Residue replacements in a minibinder against a GntR family regulator

The target is a GntR family transcriptional regulator from Jeotgalibaca, possibly a single domain of it: MFFNLLDFNVRFPDEEEAVQLSISQEEPVYAIARLRILDDKPYSLEHTIIPIKLVPNITTEVLSQSLYDYMQHELGIIFGDNRQTVRAVKPNQEDQTHLDCRADDPVLEVVKVMFLEKGTPVEYSVVHHRYDMVEVSFVNVTRDAIIG

The starting design is a 63-residue minibinder: DNREKLFVRVEQDGNIIRITVTAESGARIVFERQVEPDDIGPIEVSADGPEVTIDFFRPRKRR

A model of the two together, with the target as the first chain:
Amino acid sequence: MFFNLLDFNVRFPDEEEAVQLSISQEEPVYAIARLRILDDKPYSLEHTIIPIKLVPNITTEVLSQSLYDYMQHELGIIFGDNRQTVRAVKPNQEDQTHLDCRADDPVLEVVKVMFLEKGTPVEYSVVHHRYDMVEVSFVNVTRDAIIG
Amino acid sequence: DNREKLFVRVEQDGNIIRITVTAESGARIVFERQVEPDDIGPIEVSADGPEVTIDFFRPRKRR
Repeated sequence: MFFNLLDFNVRFPDEEEAVQLSISQEEPVYAIARLRILDDKPYSLEHTIIPIKLVPNITTEVLSQSLYDYMQHELGIIFGDNRQTVRAVKPNQEDQTHLDCRADDPVLEVVKVMFLEKGTPVEYSVVHHRYDMVEVSFVNVTRDAIIG
Repeated sequence: DNREKLFVRVEQDGNIIRITVTAESGARIVFERQVEPDDIGPIEVSADGPEVTIDFFRPRKRR
């Protein structure tokens, strides 16, 4: 599995993004779009918003690797809870282009908010999954997963 | 409201909790969480027709 970086910008959040991240629209974010490839096929299209103040120095080099490993290993960030909300949606133009699907194919949308240990939201993601691909779940951060 | 309804199945396979969300169309997504015997990080699932919310809470030590 690997990522194809589609877009990487610094901008201000829109109203929804600001609410989800508990920041003001005056606080800048990284806005990241990545296409996840599995077995040479598009798997999911991810739009991720991260407050710059919480995760400094994200670069394209970092984004070519595991972003969560960078946050945990290099920055010492301790993750807390995460919330994932699933809806079925119709593919938009971006989905049809990047996920190689038709307008009448089903797409699953997963909205994810990752929190820091103390409850501050650190990441807001909207992921569109191709209907015939099964998402591999995450491994929880446990005391076994906290290495060092 | 024409939003497609979702269905949820929760199962445990050894030390893995598996949550399967399936749409009426047959599209599905699977979430897995590895648990330890002294893990008290609960999972809460809320289903409301077209929407499923899963809260994965941080595990806490009991000691």

All structures and changes in binding described here are computational predictions, not laboratory measurements.

Trial 1. I43V+R58A is predicted to be beneficial. Binder position 43, in strand 4, has no consistent target contact with either side chain. R58, in the loop after strand 5, packs against target G80 and E117, forms a salt bridge with E117 and makes a backbone hydrogen bond to target D81. Alanine gives up E117 but keeps the G80 contact and the hydrogen bond, which needs no long side chain. The binder also shifts, and its D55 stops packing against target R83. These losses do not explain the gain, although they suggest that the E117 salt bridge is dispensable. Both replacements are carried forward.

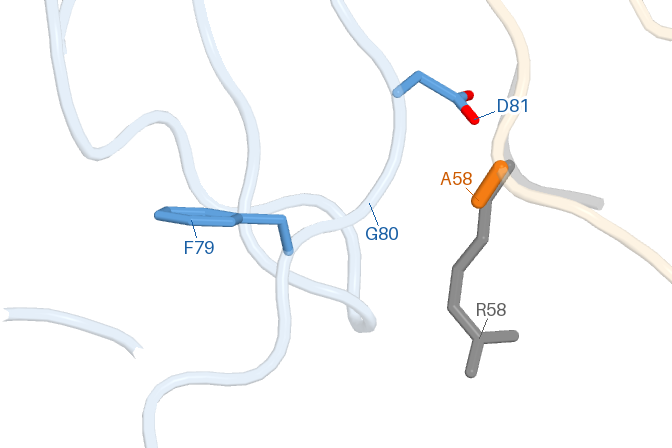
R58A near target F79, G80 and D81, with the old binder laid onto the new pose, the old side chain in gray, the new one in orange and target residues in blue. Dashes in these pictures mark polar contacts in a single prediction; the text goes by what most predictions agree on, which may be fewer bonds.

Trial 2. R28Q+I29H+E51K is far inferior by the score to the best design so far, and the model cannot place the variant reliably. Before the change, R28 in binder strand 3 lies against target V136, I29 packs against target L108 and H129, and the loop residue E51 contacts target T85 and forms a salt bridge with target R87. Histidine brings a polar ring to a partly hydrophobic site, while lysine puts a positive charge beside an arginine. Either could be costly, but their effects cannot be separated. The variant is dropped.

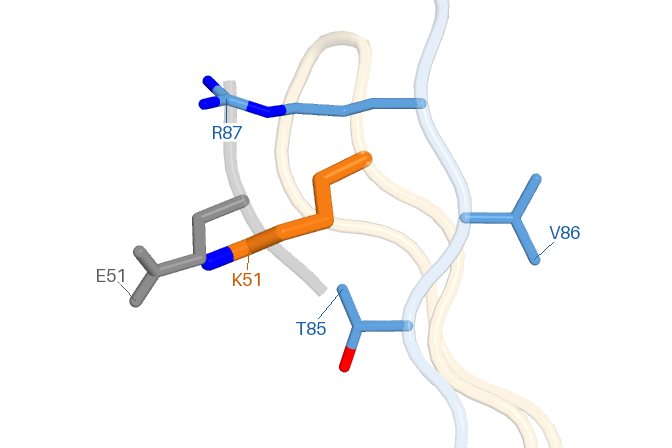
E51K beside target T85, V86 and R87.

Trial 3. V21M+G26N is predicted to be strongly deleterious and is not kept. V21, in binder strand 2, packs against target V86, while G26 in strand 3 only grazes target V136. Methionine is longer and more flexible than valine and may fit the space poorly. Replacing glycine also restricts the shapes the backbone can adopt. With no dependable model of the new complex, both explanations remain inferences.

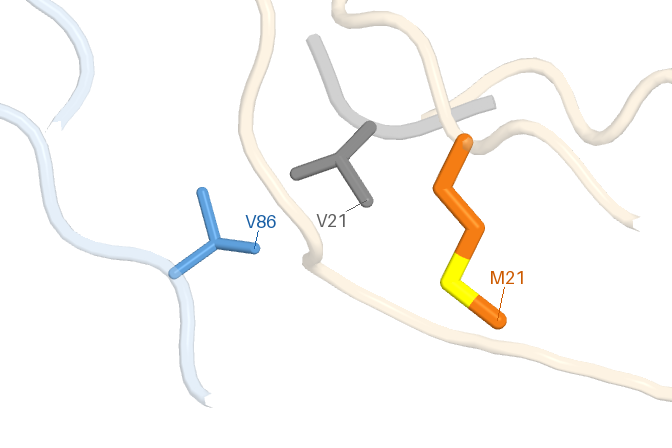
V21M near target V86, with the variant laid onto the earlier design's pose.

Trial 4. With G26M+R28Y+D55Q, the design is far inferior by the score, and its position on the target becomes uncertain. The first two replacements put bulky, largely hydrophobic groups on binder strand 3, where glycine and arginine lie near target V136. The third removes the charge that strand 5 uses for a salt bridge with target R83. Both attempts to replace G26 have come with a large drop, hinting that glycine matters, but neither changes it alone. The best design so far stands.

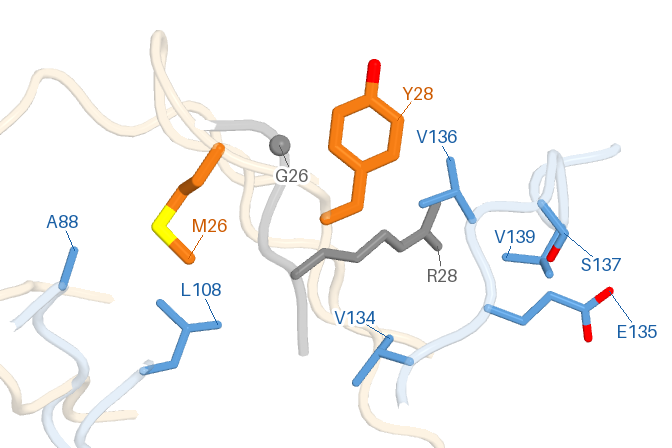
R28Y and G26M near target L108 and V134 through S137, with the variant laid onto the earlier design's pose.

Trial 5. E4A+L6H+A58G is predicted to be highly deleterious, and no reliable binding arrangement emerges. In the best design so far, the loop residue E4 rests on target A88, L6 in strand 1 packs against target V86 and R87, and A58 contacts target G80 and D81. Histidine may be a poor substitute for leucine against a valine and the hydrocarbon stem of an arginine. Glycine can still make backbone hydrogen bonds but may loosen the loop. None of the three is retained.

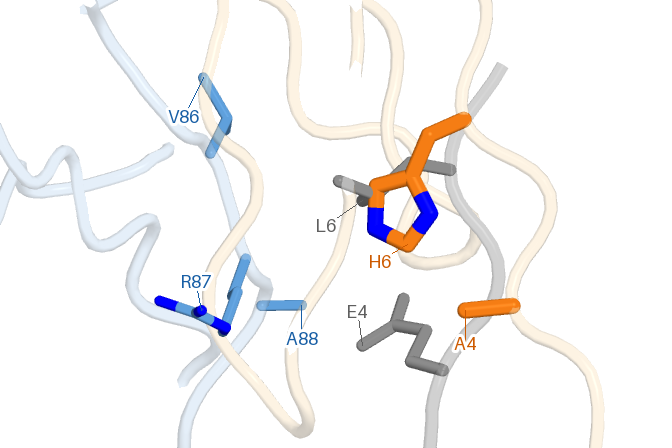
L6H and E4A near target V86, R87 and A88, with the variant laid onto the earlier design's pose.

Trial 6. A large predicted loss follows E4Q+F57I+R60L, which is also discarded. Binder E4 packs against target A88, F57 packs against target D81, and R60 has no lasting target contact. Glutamine keeps roughly the shape of glutamate without its charge, whereas isoleucine exchanges a flat ring for a branched side chain just after strand 5. The variant's placement is too uncertain to show new contacts, and the old ones offer no clear explanation.

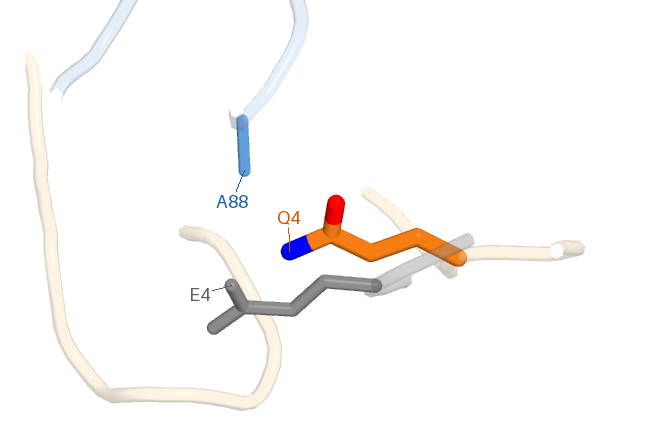
E4Q near target A88, with the variant laid onto the earlier design's pose.

Trial 7. R9S+A27N+A58P is far inferior by the score and yields no trustworthy complex. Binder R9, in strand 1, only brushes target I146. A27, in strand 3, fits against target P106, L108 and Y131, a largely hydrophobic patch that may not accommodate a larger, polar asparagine. Proline at binder position 58 restricts the backbone and lacks an amide hydrogen, so it could disturb the hydrogen bonding with target D81. The design stays as it was.

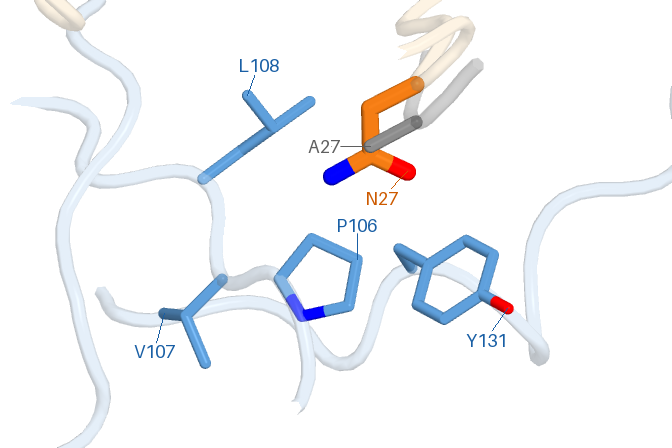
A27N near target P106, V107, L108 and Y131, with the variant laid onto the earlier design's pose.

Trial 8. V21A+E51D is predicted to be strongly deleterious and is set aside. Here the new contacts can be inspected. Binder D51 keeps the packing against target T85 and R87 and the salt bridge with R87, but A21 hardly reaches target V86, against which valine packs well. That lost hydrophobic contact is a plausible cause, though the shorter acid may also contribute. Together with trial 3, this suggests that position 21 prefers something close to valine in size.

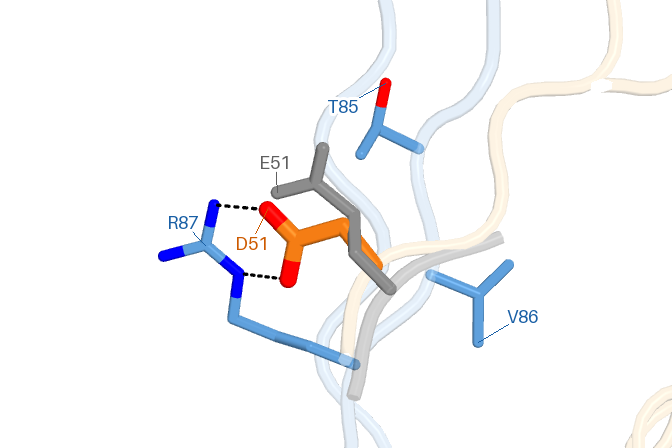
E51D beside target T85, V86 and R87, with the old binder laid onto the new pose.

Trial 9. E11M+R18M is predicted to be neutral. These positions, in binder strands 1 and 2, make no persistent target contact before or after the change, although the binder shifts on the target. Exchanging two charged side chains for hydrophobic ones presumably offers little when neither finds target surface to cover. The best design so far is retained.

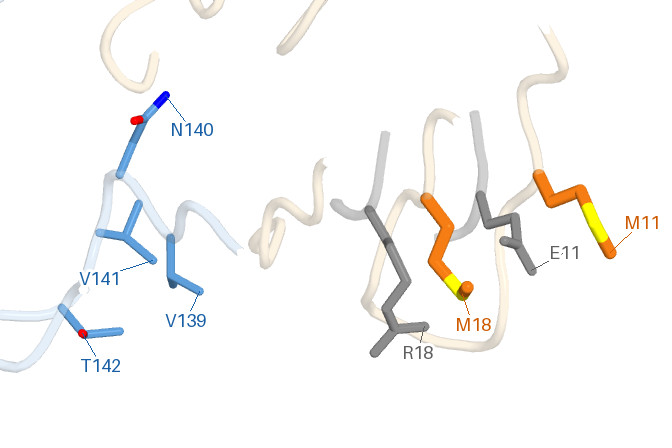
E11M and R18M, shown with target V139, N140, V141 and T142.

Trial 10. E4Y+R9L+F56S proves far inferior by the score, with no convincing placement, and is dropped. Tyrosine adds bulk where binder E4 meets target A88, and leucine replaces an arginine that scarcely contacts target I146. F56, in binder strand 5, makes a backbone hydrogen bond with target N82 and packs against target N82 and Q84. Serine could keep the backbone bond but cannot cover the same surface, so the missing ring is a reasonable suspect.

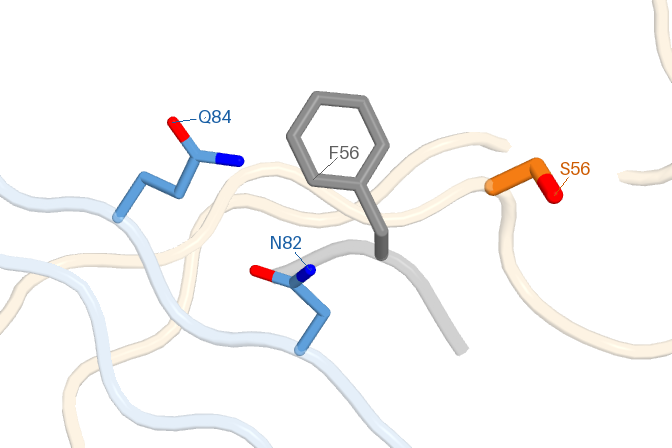
F56S near target N82 and Q84, with the variant laid onto the earlier design's pose.

Trial 11. L6V+R28Q+P50Y is superior by the score. Binder V6 still packs against target R87 but no longer against target V86. Q28 leaves target V136 and lightly touches target L108 and Y131, while Y50, in a loop, skims target V86 and R87 just as proline does. Binder E51 loses its salt bridge with R87. The contacts do not account for the gain. Valine's preference for strands might help, but no single replacement can be credited. The result does make R28Q a less likely cause of the drop in trial 2. All three replacements join the best design so far.

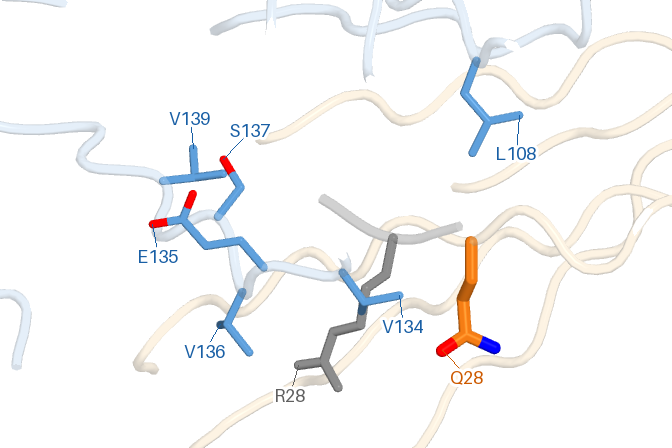
R28Q near target L108, V134 through S137, and V139.

Trial 12. I29T+E51K is predicted to be markedly deleterious and is not adopted. Binder T29 keeps target L108, loses target H129, and gains packing against target V86 and a hydrogen bond to the backbone of target E135. K51 keeps target T85 but loses R87. Elsewhere, binder A27 loses its contact with target P106, and binder T53 loses its hydrogen bond to T85. As in trial 2, a polar residue at 29 arrives with lysine at 51, so poorer hydrophobic packing and charge repulsion both remain possible causes.

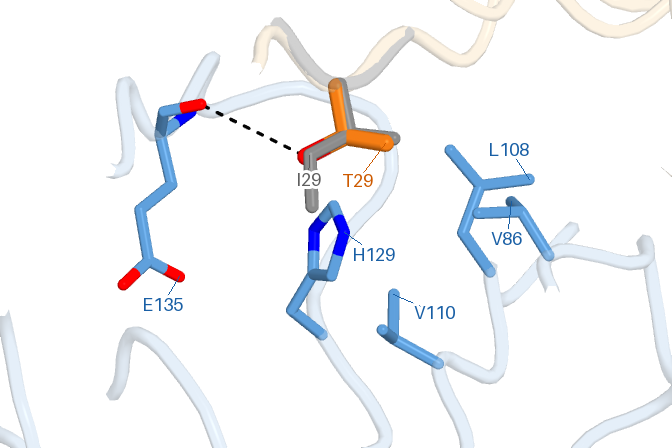
I29T among target V86, L108, V110, H129 and E135.

Trial 13. For E51Q+T53H+F56W, the prediction is again strongly deleterious, and the complex cannot be modelled with confidence. Binder E51 packs against target T85 and R87. T53, in strand 5, packs against target R83 and hydrogen-bonds to T85, a geometry that histidine may not reproduce. Tryptophan keeps position 56 aromatic but needs more room beside target N82 and Q84. With trial 10, this hints that phenylalanine is a suitable size, though neither trial isolates it. The variant is discarded.

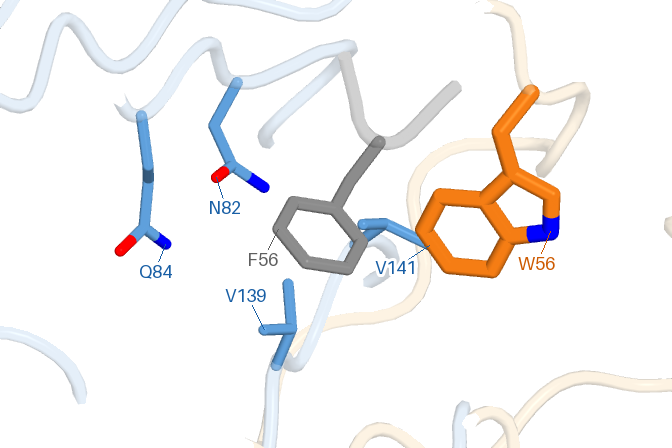
F56W near target N82, Q84, V139 and V141, with the variant laid onto the earlier design's pose.

Trial 14. E4A+F31L is far inferior by the score and is not carried forward. F31, in binder strand 3, packs against target Q84, V86 and V110. Leucine makes only glancing contact with target Q84 and S137, binder A4 hardly meets target A88, and the binder moves. Leucine is still hydrophobic, so the reach and shape of the ring probably matter here. However, every variant altering E4 has also fallen sharply, and that position may share the cost.

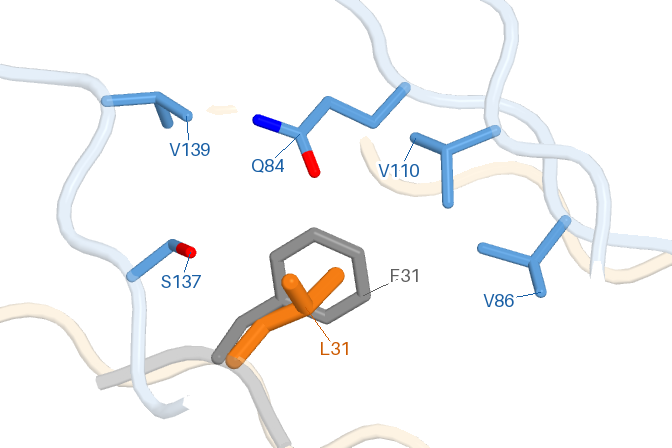
F31L near target Q84, V86, V110, S137 and V139.

Trial 15. Q28L+E51M+D55W is predicted to be neutral, leaving the best design so far in place. Binder L28 adds slight contacts with target M133 and V134 to those with L108 and Y131. M51 keeps target T85 but loses R87. W55 gives up the salt bridge with target R83 and instead packs against target D81, R83 and F115. Broader packing may offset the lost charge pairing. Neither acid, at 51 or 55, appears indispensable in this combination.

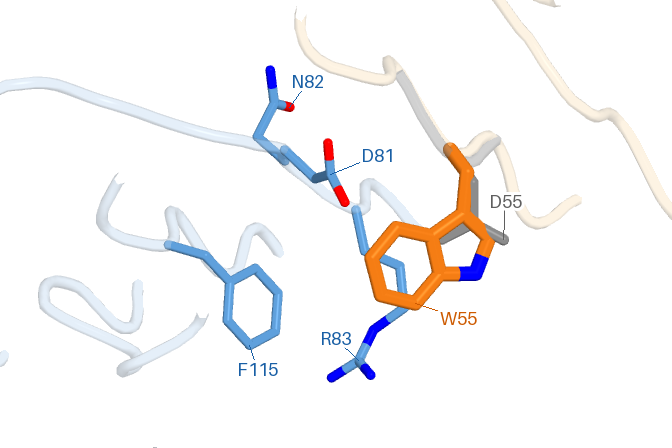
D55W beside target D81, N82, R83 and F115.

Trial 16. V6T+E51D is predicted to be strongly deleterious, and the variant finds no dependable placement. Binder V6 packs against target R87, and E51 against target T85 and R87. Threonine has valine's shape but swaps a methyl for a hydroxyl, which may weaken packing along the arginine's stem. Aspartate keeps the charge but shortens the reach. Its presence in the large drop of trial 8 as well makes it suspect, although it keeps its contacts there. Neither replacement is kept.

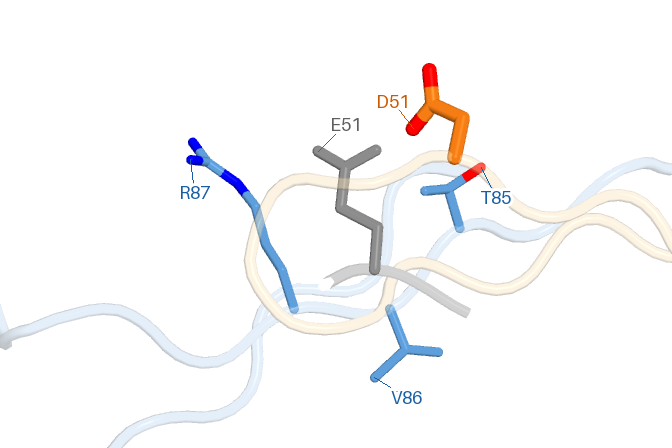
E51D beside target T85, V86 and R87, with the variant laid onto the earlier design's pose.

The best design overall comes from trial 11 and carries L6V+R28Q+I43V+P50Y+R58A. It is far superior to the start by the score, and its interface is predicted with confidence.

Its sequence is: DNREKVFVRVEQDGNIIRITVTAESGAQIVFERQVEPDDIGPVEVSADGYEVTIDFFAPRKRR

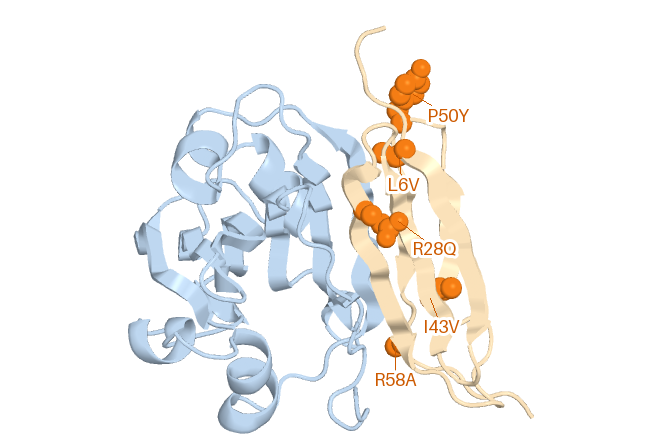
The whole final complex, with the target in pale blue, the binder in pale orange and the side chains that differ from the start as orange spheres.

The predictions favor a binder that pairs strands with this target. Binder V52, I54 and F56 make backbone hydrogen bonds with target V86, Q84 and N82, binder A58 continues the bonding to target D81, and binder E32 pairs with target S137. Along strand 5, the models favor threonine at 53 to hydrogen-bond with target T85 and phenylalanine at 56 to cover target N82 and Q84.

They also favor closely fitted hydrophobic side chains: valine at binder position 21 against target V86, alanine at 27 against target P106, L108 and Y131, isoleucine at 29 against target L108 and H129, and phenylalanine at 31 against target Q84, V86 and V110. Valine or leucine suits binder position 6 beside target R87, and E4 and G26 are safest left alone. Salt bridges seem less important, since both gains come despite losing one, and position 55 appears to accept aspartate or tryptophan.

The changes to avoid are polar residues at 6, 27 and 29, size changes at 21, 31 and 56, lysine or aspartate at 51, and glycine or proline at 58. Every trial combines replacements, so these preferences are inferred from predictions for whole designs.